Engineer: The target is a putative S-adenosylmethionine-dependent methyltransferase from Lactobacillales: MANLDLQFADKRKYDHVLDIGVGNGATTKYISTHFFCNSIIGIDISEKAIEQAKTKNLENNIRFEKRDIKETQYPSESFELICAFQNHFHWEDLHQSFLEIKRIMSKDGILL

The starting binder is a nanobody: EVQLVESGGGLVQAGGSLRLSCVASGIIDSNSMMAWYRQPPGNERDWVATILRSSTKYADSVKGRFTVSRDNAKNTLYLQMNSLEPEDTATYYCWDSSRDIWGQGTLVTVSS

A model of the two together, with the target as the first chain:
Amino acid sequence: MANLDLQFADKRKYDHVLDIGVGNGATTKYISTHFFCNSIIGIDISEKAIEQAKTKNLENNIRFEKRDIKETQYPSESFELICAFQNHFHWEDLHQSFLEIKRIMSKDGILL
Amino acid sequence: EVQLVESGGGLVQAGGSLRLSCVASGIIDSNSMMAWYRQPPGNERDWVATILRSSTKYADSVKGRFTVSRDNAKNTLYLQMNSLEPEDTATYYCWDSSRDIWGQGTLVTVSS
């Protein structure tokens, strides 16, 4: 499922990529190796998860930051690819999260 | 602990140029997303330009006139502003994503 989605998106070169809900960083690493990504940022609301992800991934083009997808504070239209593979948004948070994703996604961006 | 300090603002005639600097007082991740924002008098803070690794992005209102750049050896973010217009009058702020910190701002006034 996630592999098929990444497969369909891999025809394109992406400058800025966001991975939402990274846990230990495994999915972020997978994205970085299967797409042409100039840079990838993984975010999670759990500081503990972010610290684990940083420890397990030392690649120059991957960064991990503690952020809430409902209010990331990234500039509008920052990301050409946004991935939310392992997120189970709570029903009441979905609207806010989608609005923020839409705001930070570039005009030709893809959500996977 | 780490602080961002902007400088280079001032009064300039329309059509003129200014170069803003933002110096970090400590170590900033060389791969952090950094950005310039501006706050026109009596208005909200607006995004101006972003740099992440080798990639830059600009608000439509400044494309072709402003250039963001970064010197990691000097911990400094720059904004070269050319062909300035009165509507560019604002306090300019720099922002660093990795530490989620803002500078104090530097005022740019463009007179006609």

Where does it sit?

Analyst: Across target strand residues H16, S39, I41, R63 and E65, and loops including N60–N61 and Q73–E80. Numbering is sequential along each chain, with no antibody scheme. Every structure and binding effect here comes from computation, not measurement.

Engineer: Binder L52 in CDR2 rests against target H16 and S39, while S97 in CDR3 hydrogen-bonds to target E65 and R67's region of the surface. How does L52N+S97Q change binding?

Analyst: It sharply erodes predicted binding, and no reliable pose emerges. Asparagine gives up hydrophobic surface, and glutamine may overreach serine's hydrogen bond to E65.

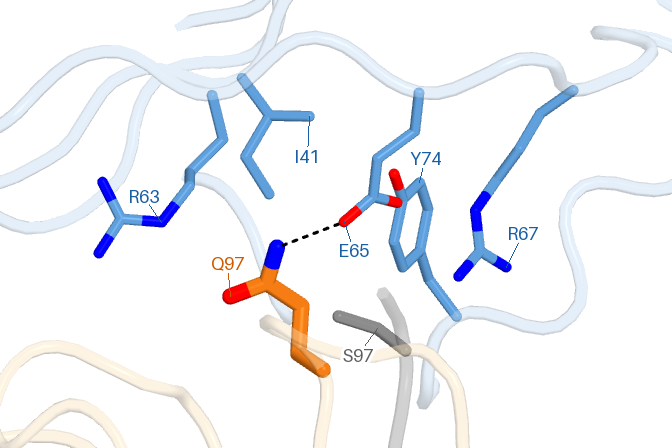
Binder S97Q near target R63, E65 and R67, with the old side chain gray, the new orange and target residues blue. Each close-up shows one of several predicted models, with close polar atoms joined by dashes; some don't hold up in repeat predictions, and the text doesn't count them.

Engineer: Binder A35 in CDR1 grazes target P75, and S54 in CDR2 grazes N38. How does A35F+S54V rank against the parent sequence, our best so far?

Analyst: Far below it in predicted binding, with no dependable pose. Phenylalanine may not fit alanine's space, though valine could also be responsible.

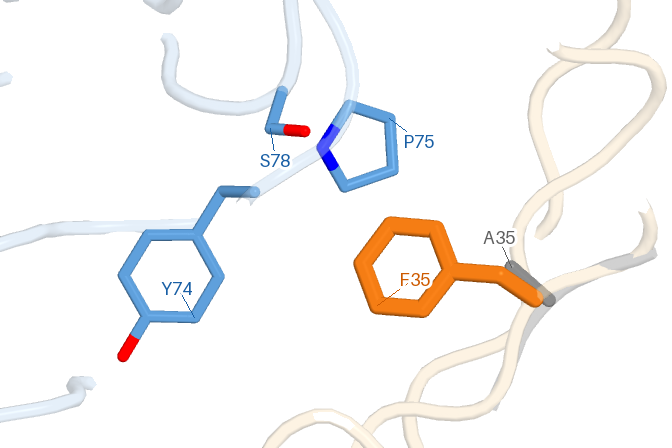
A35F, overlaid on the parent's pose, near target Y74, P75 and S78.

Engineer: Binder S55 in CDR2 hydrogen-bonds to target D15 and H16. What follows from L52K+S55I, which also replaces the leucine against H16 and S39?

Analyst: Greatly reduced predicted binding, and no settled placement. Lysine may bury a charge, and isoleucine lacks serine's hydrogen-bonding hydroxyl.

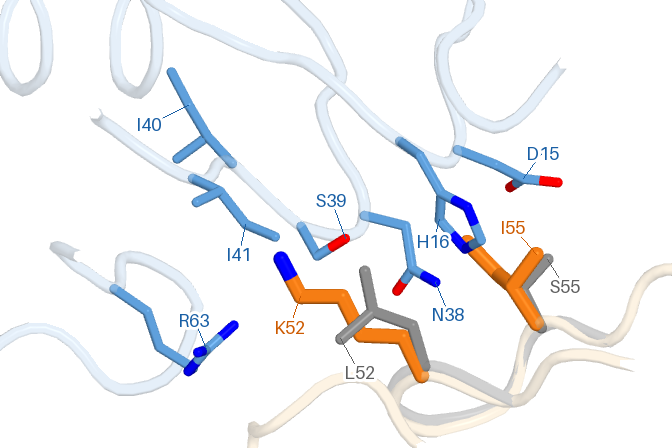
L52K+S55I, overlaid on the parent's pose, near target D15, H16 and S39.

Engineer: Binder M33 in CDR1 nestles against target Y74, P75 and F79; D100 in CDR3 brushes R67 and Q73. How would you categorise M33F+D100N?

Analyst: Strongly affinity-reducing in the model, with the pose unresolved. A rigid ring may fit worse than flexible methionine, and asparagine removes a negative charge near target R67.

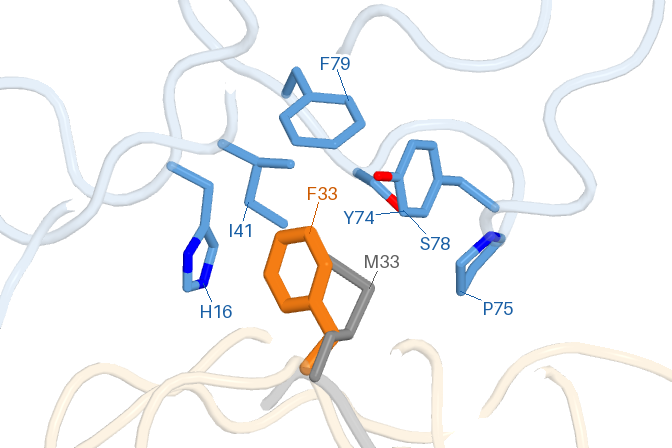
M33F near target Y74, P75 and F79.

Engineer: Does S54K+D100F hurt or help? The original residues only skim the target, at N38 and at R67 and Q73 respectively.

Analyst: It is predicted to hurt badly, leaving no trustworthy pose. Such light contacts explain little, though the acid near target R67 is again missing.

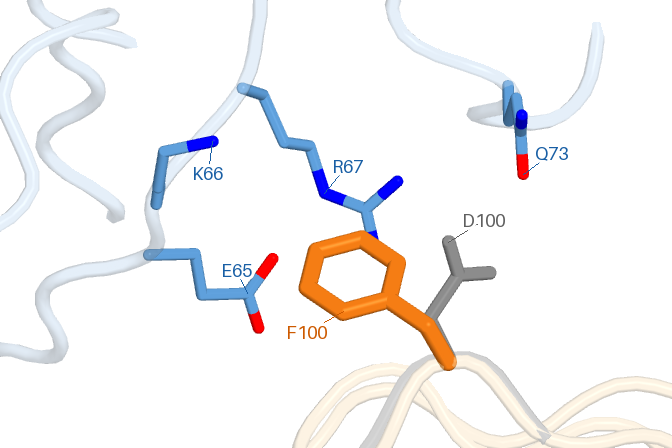
D100F, overlaid on the parent's pose, near target R67 and Q73.

Engineer: In CDR2, binder R53 hydrogen-bonds to the target backbone at N38 and N60 and touches S39 and N61. K57 touches target H16 and forms a salt bridge with E80. Could R53H+K57R boost binding?

Analyst: No, predicted binding falls. H53 keeps only the contact with target S39. R57 touches H16 and S78 and bonds to the E77 backbone, but loses the salt bridge. The lost polar links probably outweigh the gains, which include binder M33 and L52 reaching target I41.

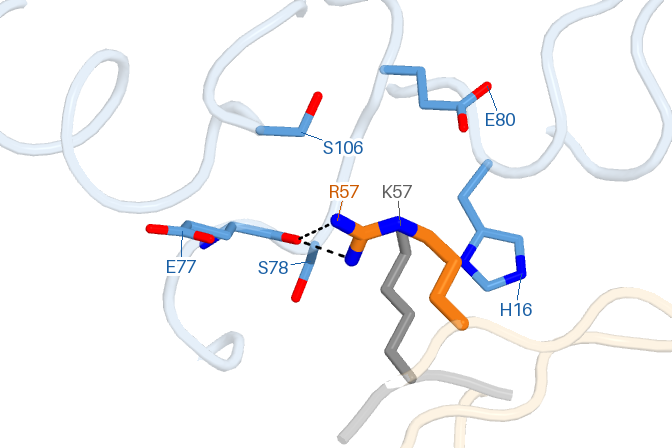
K57R near target H16, E77, S78 and E80.

Engineer: Binder S32 in CDR1 just reaches target R63, and L52 leans on H16 and S39. What does S32Q+L52H do?

Analyst: It severely erodes modelled binding, with no credible pose. Position 32 may lack room for glutamine, or histidine may be too polar at 52.

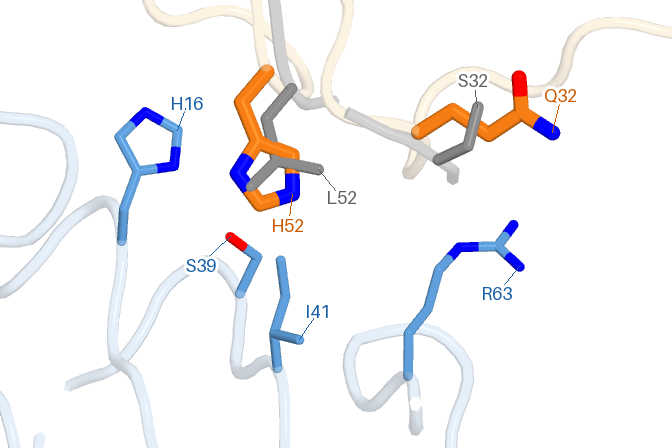
S32Q+L52H near target H16, S39 and R63.

Engineer: Where does S97N+D100N rank? It replaces the serine bonded to target E65 and R67, and the aspartate skirting R67 and Q73.

Analyst: Far below the parent sequence, by prediction, and the pose is uncertain. Even these modest changes may upset CDR3's fit against the charged E65–R67 patch.

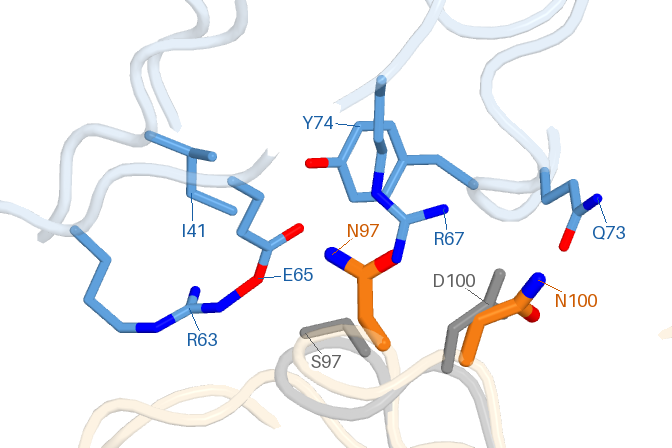
S97N+D100N, overlaid on the parent's pose, near target E65, R67 and Q73.

Engineer: What is the consequence of S54D+S97D, replacing the serine at the edge of target N38 and the one bonded to E65 and R67?

Analyst: Much reduced computed binding, without a convincing pose. Aspartate at 97 could repel target E65, although the failures with neutral amides suggest size matters too.

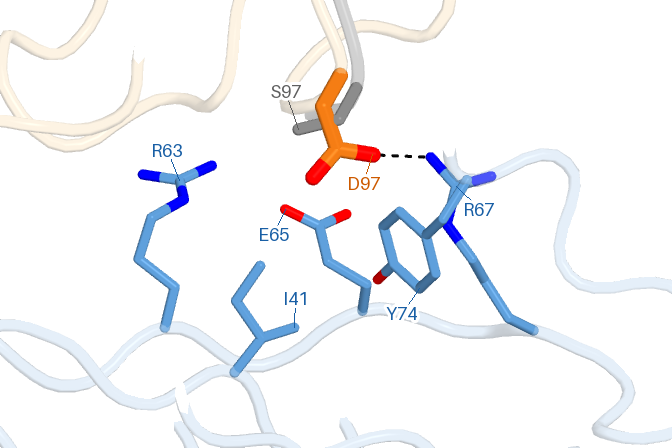
S97D near target R63, E65 and R67.

Engineer: Binder S32 hardly meets target R63, and D100 hardly meets R67 and Q73. Which category fits S32W+D100Y?

Analyst: Heavily affinity-reducing, as predicted, with no firm placement. Either ring might crowd the interface; light contact does not guarantee spare room.

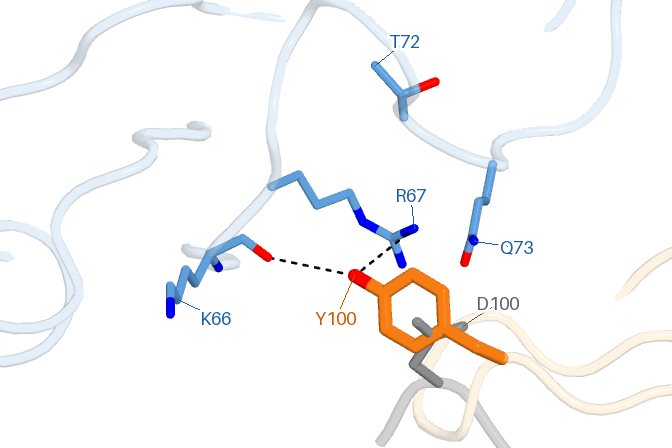
D100Y near target K66, R67 and Q73.

Engineer: Does S32H+S55D help or hurt? It changes the serine bordering target R63 and the one bonded to D15 and H16.

Analyst: It is expected to hurt greatly, and no pose is secure. Aspartate may repel target D15, while position 32 again carries more bulk.

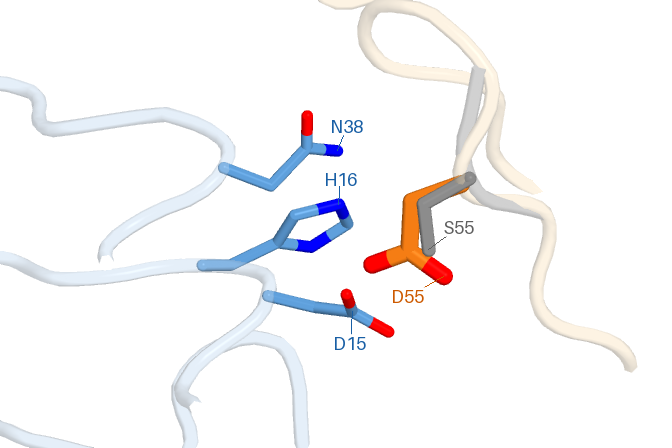
S55D, overlaid on the parent's pose, near target D15, H16 and N38.

Engineer: Binder T50 in CDR2 grazes target P75. Could T50W+S55N, which also replaces the serine bonded to D15 and H16, boost binding?

Analyst: No, predicted binding stays about level, so the parent sequence stands. W50 covers target H16, P75 and S78, and N55 keeps a hydrogen bond to H16. Binder Y37 and W47 gain hydrogen bonds, but M33 loses target Y74 and F79, and L52 loses S39. Gains and losses seem to cancel.

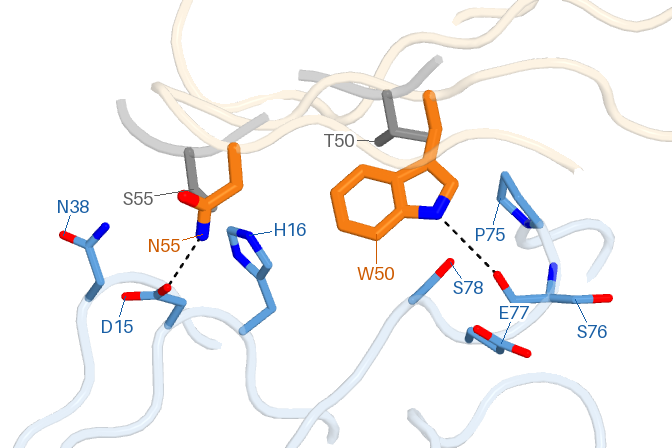
T50W+S55N near target D15, H16, P75 and S78.

Engineer: How does S32G+T50I change binding? The old residues only brush target R63 and P75, respectively.

Analyst: It boosts predicted binding greatly and becomes the parent sequence. I50 sits against target P75, while G32 still scarcely meets R63. Binder W47 gains hydrogen bonds to target S76 and L52 reaches I41, though N31 loses its bond to N60 and M33 leaves Y74. Isoleucine plausibly suits the nonpolar proline ring, and glycine may relax CDR1, but their contributions cannot be separated.

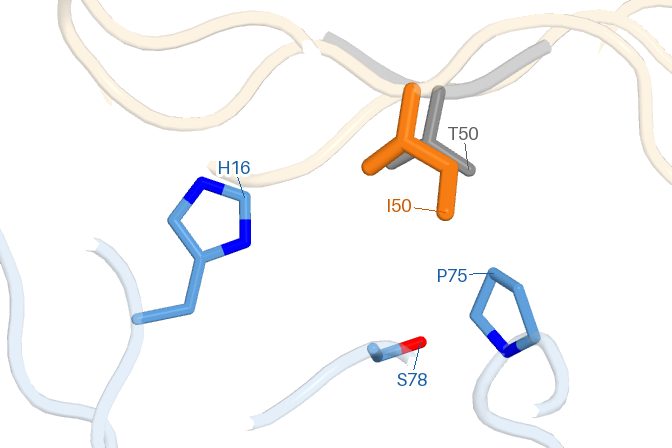
T50I near target H16, P75 and S78.

Engineer: Binder L52 now touches target H16, S39 and I41, while R53 hydrogen-bonds to N38 and touches N61. How does L52W+R53Y rank?

Analyst: Above the parent sequence in predicted binding, so both replacements carry forward. W52 spans target H16, S39 and S78, and Y53 lies against N60 and N61. Binder N31 bonds to target N60 and M33 regains Y74, while K57 leaves H16. Together, the broad rings probably cover enough surface to offset arginine's lost bonds.

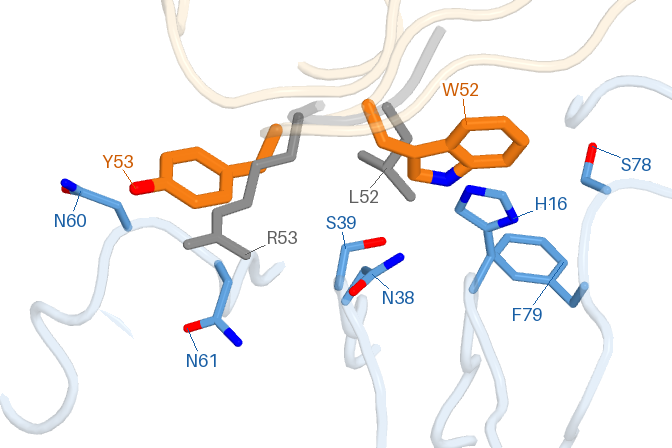
L52W+R53Y near target H16, S39, N60, N61 and S78.

Engineer: Binder G32 skims target R63, and W95 in CDR3 rests on Y74 and P75. What follows from G32Q+W95E?

Analyst: Drastically reduced predicted binding, with no reliable pose. Glutamate puts a charge where a ring covered nonpolar surface, and glutamine may crowd position 32.

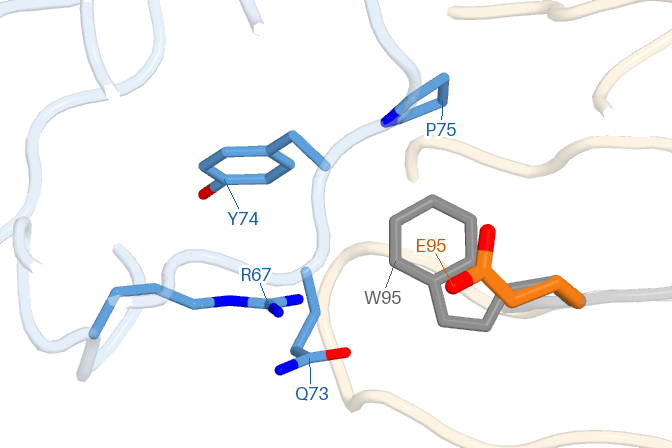
W95E, overlaid on the parent's pose, near target Y74 and P75.

Engineer: How would you categorise G32L+Y53M, replacing the glycine beside target R63 and the tyrosine against N60 and N61?

Analyst: Strongly affinity-reducing in the prediction. L32 only grazes target R63, and M53 only grazes S39 and N60. Binder D29 loses its packing against target R63, and M33 loses I41. Leucine may distort CDR1, while methionine seems a poor substitute for tyrosine's flat ring.

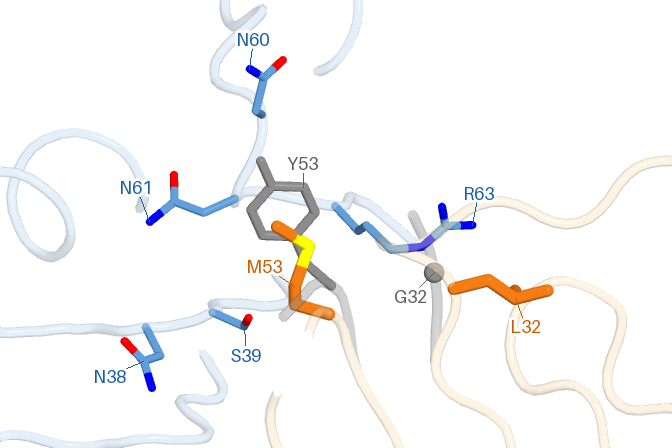
G32L+Y53M near target S39, N60, N61 and R63.

Engineer: Which design is best overall?

Analyst: S32G+T50I+L52W+R53Y, with a confidently modelled interface and predicted binding far above the start: EVQLVESGGGLVQAGGSLRLSCVASGIIDSNGMMAWYRQPPGNERDWVAIIWYSSTKYADSVKGRFTVSRDNAKNTLYLQMNSLEPEDTATYYCWDSSRDIWGQGTLVTVSS

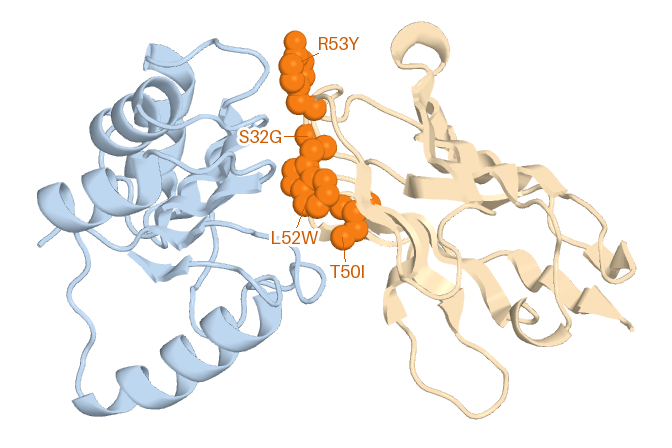
The final complex, target pale blue and binder pale orange, with side chains changed from the start as orange spheres.

Engineer: What does this target want from a binder?

Analyst: The predictions favor hydrophobic cover around target Y74 and P75, from binder M33, Y37, W47, I50 and W95. They also favor large aromatics in CDR2: W52 against target H16, S39 and S78, and Y53 against N60 and N61.

Polar links complete the interface. Binder D29, K57 and D100 form salt bridges with target R63, E80 and R67, respectively. Binder N31 hydrogen-bonds to target N60, W47 to S76, S55 to H16, and S97 to E65 and R67.

The predictions favor glycine at binder 32 and a small, neutral, polar residue at 55. They discourage anything larger than serine at 32 or 97, asparagine, lysine or histidine at 52, an acid at 55 or 95, and losing D100. Because every replacement comes paired with another, these single-position preferences remain inferences.